An antibody Fv against a DUF4440 domain-containing protein

The starting design is an antibody Fv that sits on a DUF4440 domain-containing protein from Pseudonocardiaceae, with its heavy-chain loops laid across a helix and the neighbouring strands and loops. All structures and changes in binding described here come from computation, not from experiment.

Target sequence: MSDVPAEVQRLHRVLATWLGADCDPAVLTEFRDSHAEDFALITTEGAVLTAEELFTALAGAGNSAPGLAIEVDEIAIVAESPEFTVVRFREVHHHDGTSTTRRTTAVLRRTPDGLRWQHVHETAI

Starting design: VH: EVQLVQSGAEVKKPGSSVKVSCKASGGRLGAYNNSWVRQAPGQGLEWMGVIIPLFEITDYAQKFQGRVTITADESTSTAYMELSSLRSEDTAVYYCARFYYDEDGELLEYWGQGTLVTVSS VL: NFMLTQPHSVSESPGKTVTISCTRSSGNIGRNQVQWYQQRPGSAPTTVIYRNDKRPSGVPDRFSGSIDSSSNSASLTISGLKTEDEADYYCQSKDSSSANEVFGGGTKLTVL

The predicted pose of the binder on its target:
């Protein structure tokens, strides 16, 4: 199996742990270190967030959704080169008996140290 | 530098609703926690709830469940707190606040100036 | 569901040390981080201690925070007390099972 689907699953487990439990700050560091320095996020409302803006928001959101679960499925490789993979997947966020859903396209860069998230574009569904 | 500017004081009748705005400058609202805290005259601080739009998180203190709604409008960088079925004990100064932690783990903290809501007949 | 109990008031002379306690009624104080806020009349609160014992930039090092698991309490200690420290002080912590944040009842510090 390619490493990209496993990385998508891994990163969303790290995110759910940080948002959903009172945990070691190293969990946030692991999330942060998975991203390229020039990472950007397009939110479901169309805003462009820099890496710094995203990680600042995350630092303030530790355990803000106790018991949060993030389910990832429908993972598809959209395009691939030696340097980059474009992947699309569905995210379902479960908290307090309700759920929200997004369809996400991401660009992952291959580096000597592994995969790094370069860009994420989320659409609410 | 972030500044939080709240809407002006309001006088309300029991049974009505109030909606307080909190406009942010110098940053993006969608990336931030936007917390609401109130303080009745001569009393302590009381947490009401939080919205974190980026992660689609909205949570309320149990005391206010069913009466409070916190929303955000990223296009205007404004958060709103609406409290319904007002009673005299809801007379208070309502604050919005935003907390960040930078890359080094340092706290960055911003509070609105407060909005006095008076509930009287 | 829990409460944070603080003394209603404390007073002390300039140059001395004061300690303000914050006792958690249920659950373990050490499981959720404790913040301390300072509030002067007519002003919004500001943080003087976060994450149990850390000071925001600009807060003097004479402010310190600590946790005592045996008494299930947190403490704010202000040494070298100054008249400008006269304010209300609130502790704050979270419920482990919800996003619910709880403030203590507040302590009025008077500097005589």

Binder residues carry H: for the heavy chain or L: for the light chain, and residues without a prefix belong to the target. Numbering runs sequentially along each chain and follows no antibody scheme.

In CDR-H2, H:Phe55 rests against Leu19, Leu54, Leu58 and Ala61, H:Leu54 lies on Leu49, and H:Glu56 forms a salt bridge with Arg102. CDR-H1 reaches the strand at Val48 and Leu49, while the tyrosines of CDR-H3 meet the helix between Thr56 and Gly60. Each step makes one or more swaps in the best design so far, the incumbent, and is compared with it.

The first step is H:p.Ile57Thr, at a CDR-H2 isoleucine that leans on the loop residues Ser64 and Ala65. The variant is predicted to bind more weakly and is set aside. It cannot be placed reliably on the target, but threonine keeps the branching of isoleucine while being smaller and more polar, which suggests that nonpolar surface matters here.

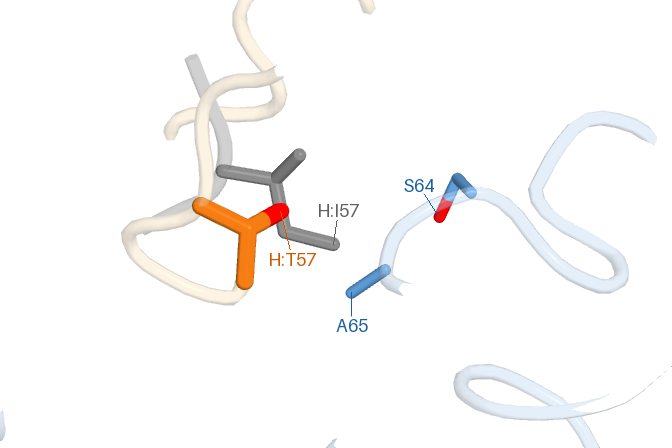
H:p.Ile57Thr beside Ser64 and Ala65, with the old side chain in gray, the new one in orange and target residues in blue. Dashes in these pictures mark polar contacts in a single prediction; the description keeps to bonds found in a majority of the models.

In H:p.Leu54Asn/H:p.Glu103Thr, the outgoing leucine touches Leu49 and hydrogen-bonds through its backbone to Arg102, and the CDR-H3 glutamate pairs with Arg32. Predicted binding is weaker, so the incumbent stays. The new geometry is uncertain, and the cost could lie in lost hydrophobic contact, the lost salt bridge or both.

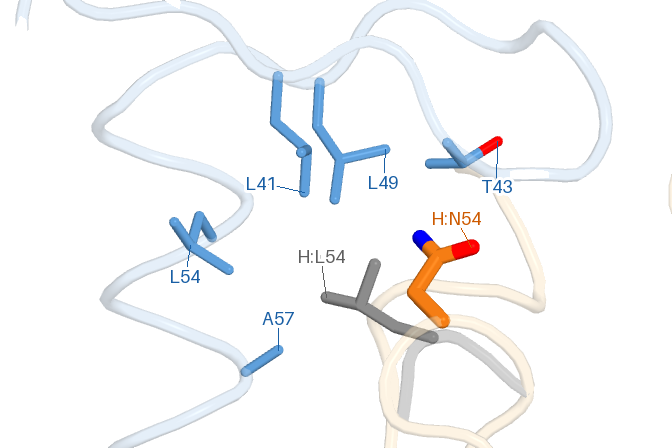
H:p.Leu54Asn among Leu41, Thr43, Leu49, Leu54 and Ala57.

L:p.Ala99Asn enlarges a CDR-L3 alanine that grazes Ser64 and Pro66. This variant is predicted to bind about as tightly as the incumbent and is not kept. Asparagine fits more closely against both residues, but the cost of taking its amide out of water may cancel the benefit.

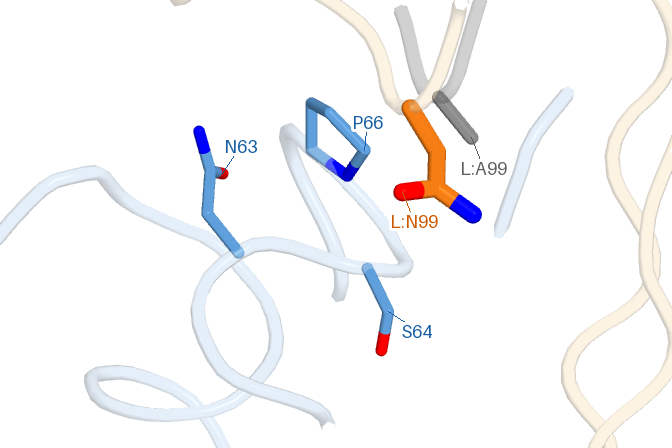
L:p.Ala99Asn next to Asn63, Ser64 and Pro66.

H:p.Tyr101Arg replaces the CDR-H3 ring that covers Ala59 and Gly60. The result is predicted to bind more weakly and is dropped. No dependable pose emerges, though a flat ring plausibly suits the shallow surface of these small residues better than a flexible, charged chain does.

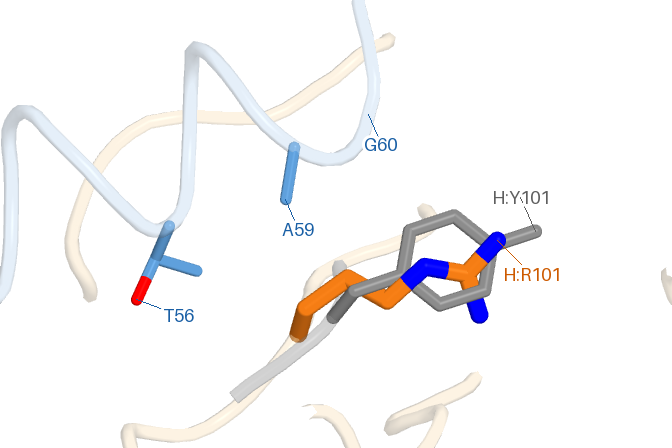
H:p.Tyr101Arg laid onto the earlier design's pose, with Thr56, Ala59 and Gly60.

H:p.Arg28His/H:p.Leu54Trp changes both the CDR-H1 arginine that hydrogen-bonds to the Val48 backbone and the leucine on Leu49. Weaker binding is predicted, and neither swap is retained. The contacts are unresolved. Histidine may fall short of the strand, or tryptophan may crowd its site, and this step cannot separate the two.

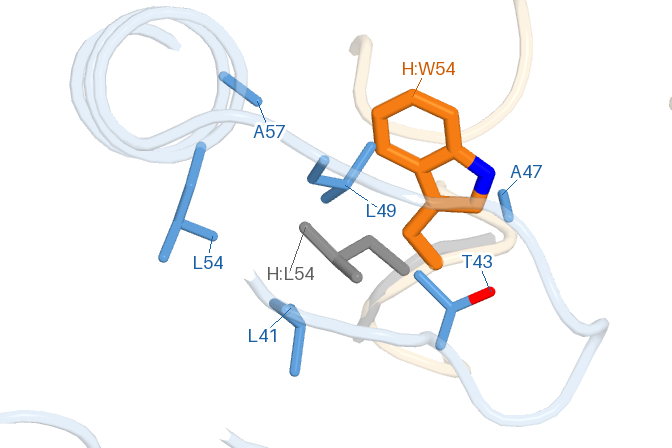
H:p.Leu54Trp among Leu41, Thr43, Ala47, Leu49, Leu54 and Ala57.

L:p.Arg31Asn shortens a CDR-L1 side chain in marginal contact with Asp22. Predicted binding is essentially unchanged, leaving the starting design in place. Asparagine is just as marginal. Elsewhere, L:Gln33 engages Asp22 and H:Tyr32 meets Thr56, while H:Ala31 loses its packing with Leu49 and H:Tyr101 with Gly60, so gains and losses may balance.

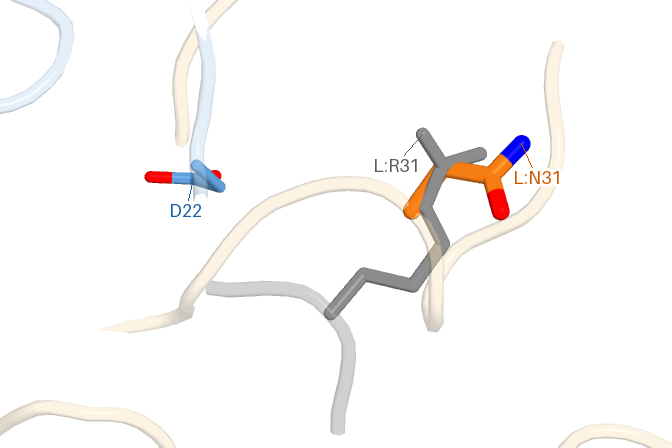
L:p.Arg31Asn near Asp22.

L:p.Ser98Thr adds a methyl group to a CDR-L3 serine that only brushes Pro66. The variant is predicted to bind far more tightly and becomes the incumbent. Threonine itself makes no fuller contact, but L:Arg31 gains a salt bridge to Asp22, and L:Ser96 hydrogen-bonds to Asp22 and, through its backbone, to Asn63. H:Ala31 comes away from Leu49. The effect appears indirect, perhaps because threonine favors a loop shape that presents its neighbours to the target.

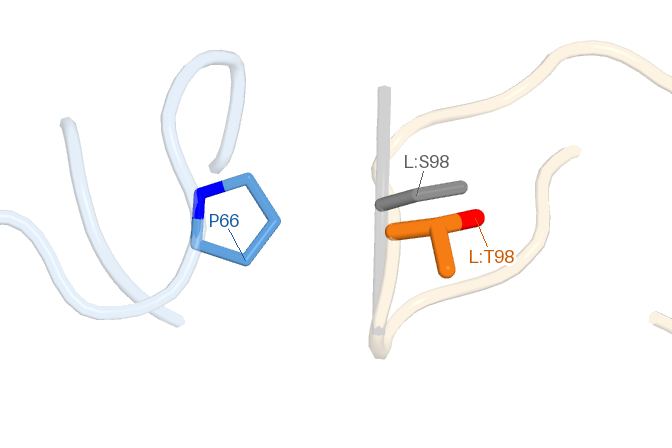
L:p.Ser98Thr near Pro66.

H:p.Phe55Tyr puts a hydroxyl on the ring now surrounded by Leu19, Leu54, Ala57, Leu58 and Ala61. This design is predicted to bind far more weakly and is discarded. Its placement is unreliable, but a likely explanation is that the hydrophobic pocket accommodates neither the extra length nor the polarity.

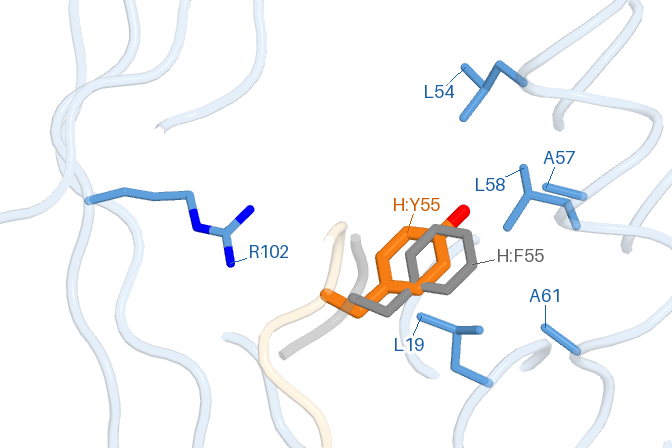
H:p.Phe55Tyr with Leu19, Leu54, Ala57, Leu58, Ala61 and Arg102.

L:p.Thr98Ile returns to the threonine at the edge of Pro66. Predicted binding weakens sharply, and threonine stays. Isoleucine hardly reaches Pro66 either, and the adjacent L:Ala99 loses the close fit to Ser64 and Pro66 that it has in the incumbent. Since serine shares threonine's hydroxyl and isoleucine its branching, the loop may need both in a small side chain.

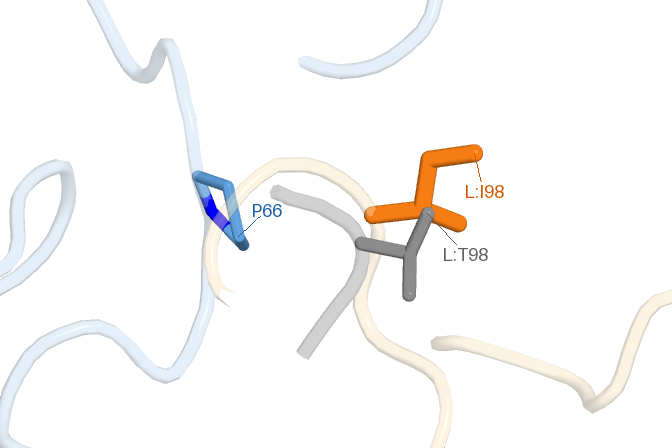
L:p.Thr98Ile beside Pro66.

H:p.Gly30Ile/H:p.Ala31Ile alters CDR-H1, where the glycine has no lasting contact and the alanine skims Ala57. The double variant is predicted to bind more tightly, and both swaps carry forward. H:Ile31 lies against Glu53, Thr56 and Ala57, while H:Ile30 lightly touches Thr43, Ala47 and Leu49. H:Ile52 also meets Ala61, although H:Tyr32 leaves Ala57 and H:Glu56 lets go of Thr100. Added nonpolar coverage probably outweighs those losses.

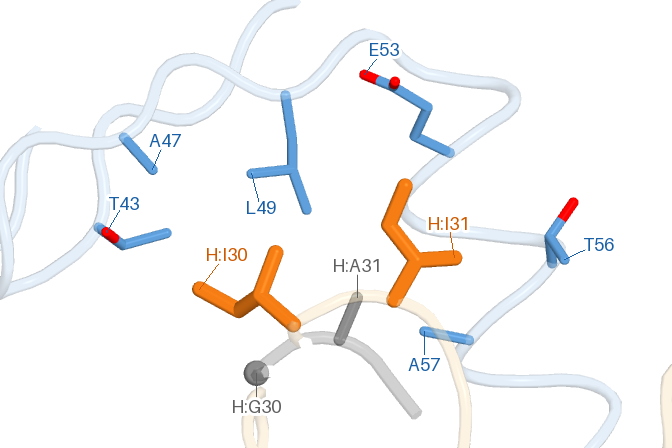
H:p.Gly30Ile/H:p.Ala31Ile with Thr43, Ala47, Leu49, Glu53, Thr56 and Ala57.

H:p.Ile31Gly removes the side chain resting on Glu53, Thr56 and Ala57. Little change in binding is predicted, and the incumbent keeps its isoleucine. Glycine makes only glancing contact with Leu49 and Ala57, and H:Ile52 leaves Ala61, but H:Ile30 settles onto Ala47 and Leu49 and H:Glu56 regains its hydrogen bond to Thr100. Bulk at H:31 thus seems dispensable when H:Ile30 can compensate.

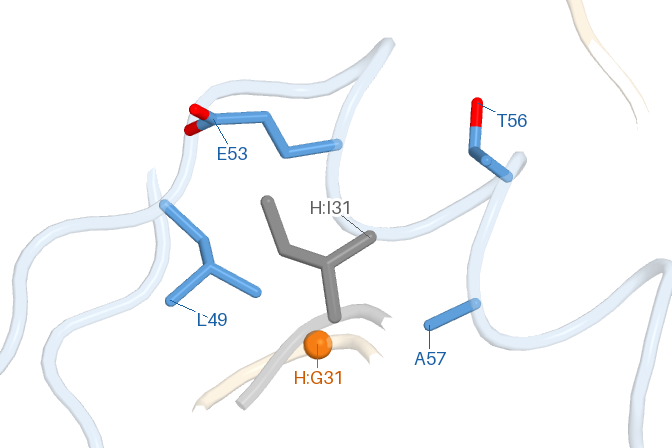
H:p.Ile31Gly with Leu49, Glu53, Thr56 and Ala57.

H:p.Tyr32Phe takes the hydroxyl off a CDR-H1 ring that just reaches Thr56. The two designs are predicted to bind about equally, so tyrosine remains. Phenylalanine makes the same faint contact, suggesting that the hydroxyl contributes little.

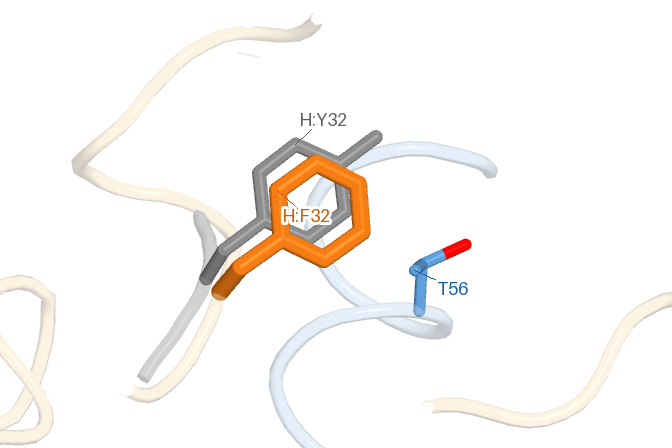
H:p.Tyr32Phe near Thr56.

H:p.Tyr100Arg exchanges the CDR-H3 ring that lies on Thr56. Tighter binding is predicted, making this the incumbent. Arginine only skirts Thr56, yet H:Asn33 now hydrogen-bonds to the Gly60 backbone and H:Glu56 to Thr100. Against this, H:Asp59 approaches the like-charged Asp96, and H:Ile31 loses its packing with Thr56 and Ala57. Removing the ring may let the heavy chain seat itself differently.

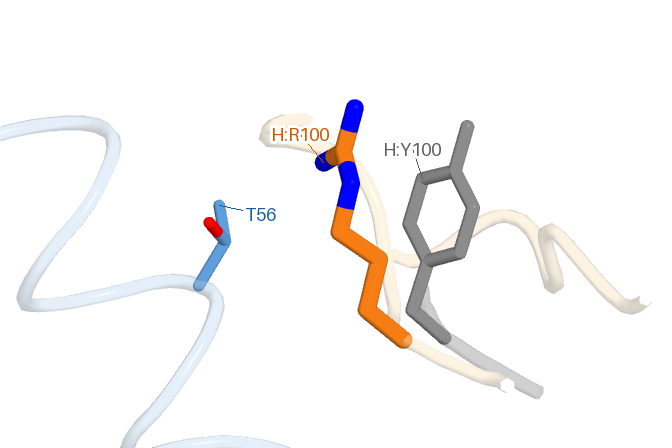
H:p.Tyr100Arg beside Thr56.

H:p.Leu54His/L:p.Thr98Leu replaces the leucine on Leu49 and the threonine bordering Pro66. The variant is predicted to bind much more weakly and goes no further. Without a trustworthy pose, neither swap can be singled out, though both echo earlier steps: one brings polarity to a hydrophobic site, and the other brings nonpolar bulk to CDR-L3.

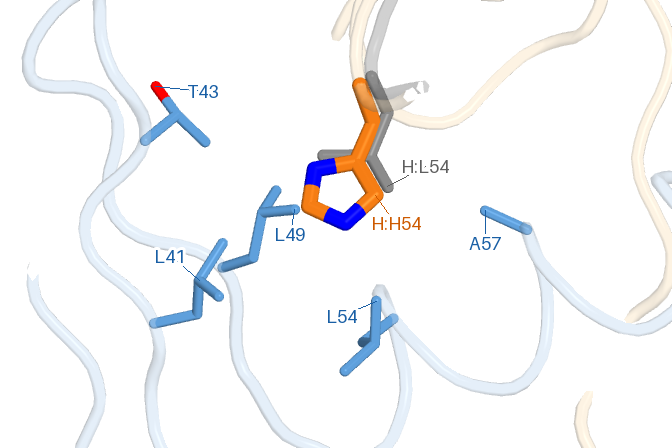
H:p.Leu54His among Leu41, Thr43, Leu49, Leu54 and Ala57.

L:p.Arg31Ser removes the arginine that now forms a salt bridge with Asp22. Predicted binding holds roughly level, and the incumbent stands. Serine scarcely contacts Asp22, so the bridge seems to add little, as is common for ion pairs that compete with water.

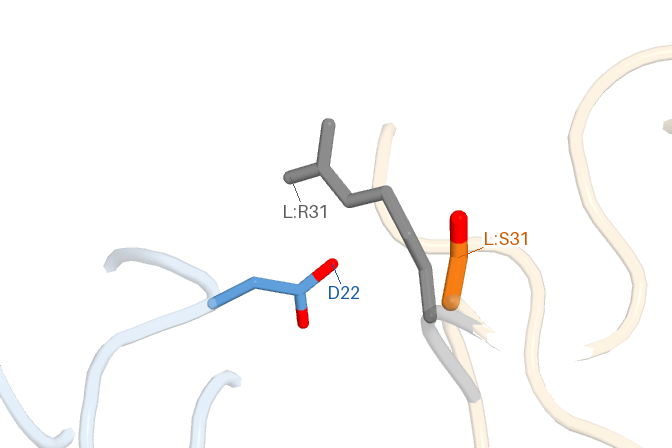
L:p.Arg31Ser near Asp22.

H:p.Arg100Ser/L:p.Arg31His replaces the arginine grazing Thr56 and the one paired with Asp22. This variant is predicted to bind much as the incumbent does and is not adopted. Serine hydrogen-bonds to the backbone of Thr56 and Gly60, histidine only brushes Asp22, and H:Ile31 returns to Ala57. The earlier gain at H:100 therefore probably owes more to losing the tyrosine than to acquiring a charge.

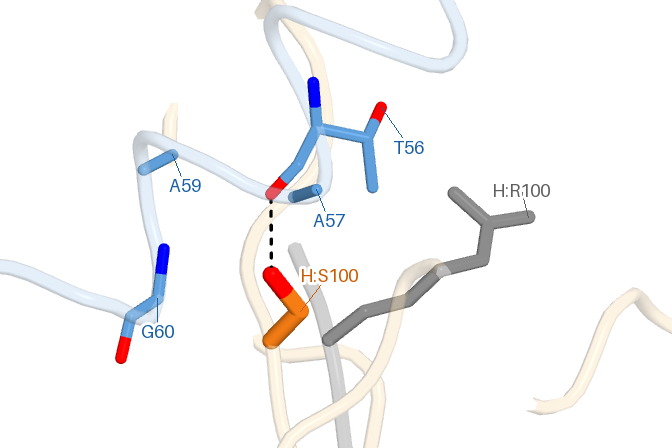
H:p.Arg100Ser with Thr56, Ala57, Ala59 and Gly60.

The best design of the series carries H:p.Gly30Ile/H:p.Ala31Ile/H:p.Tyr100Arg/L:p.Ser98Thr. It is predicted to bind far more tightly than the starting design, and its interface is modelled with confidence.

Final design: VH: EVQLVQSGAEVKKPGSSVKVSCKASGGRLIIYNNSWVRQAPGQGLEWMGVIIPLFEITDYAQKFQGRVTITADESTSTAYMELSSLRSEDTAVYYCARFRYDEDGELLEYWGQGTLVTVSS VL: NFMLTQPHSVSESPGKTVTISCTRSSGNIGRNQVQWYQQRPGSAPTTVIYRNDKRPSGVPDRFSGSIDSSSNSASLTISGLKTEDEADYYCQSKDSSTANEVFGGGTKLTVL

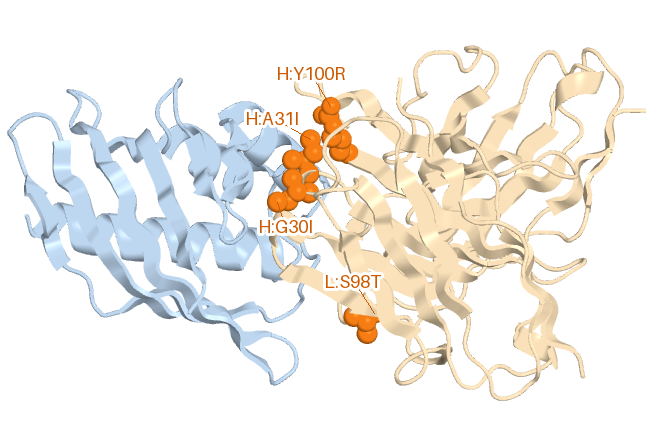
The whole final complex, with the target in pale blue, the binder in pale orange and the side chains that differ from the start as orange spheres.

Against this target, the predictions favor a nonpolar core in CDR-H2: phenylalanine at H:55 among Leu19, Leu54 and Leu58, isoleucine at H:57 against Ser64 and Ala65, and probably leucine at H:54 on Leu49, although that position changes only in paired swaps. Around the core they favor tyrosine at H:101 over Ala59 and Gly60, some hydrophobic bulk across H:30 and H:31, and arginine or possibly serine in place of tyrosine at H:100. In the light chain they strongly favor threonine at L:98, which accompanies hydrogen bonds from CDR-L3 to Asp22 and Asn63.

The predictions are largely indifferent to the charge at L:31, the hydroxyl at H:32 and asparagine at L:99. They argue for avoiding a hydroxyl on the H:55 ring, a smaller polar residue at H:57, arginine at H:101 and a larger nonpolar side chain at L:98.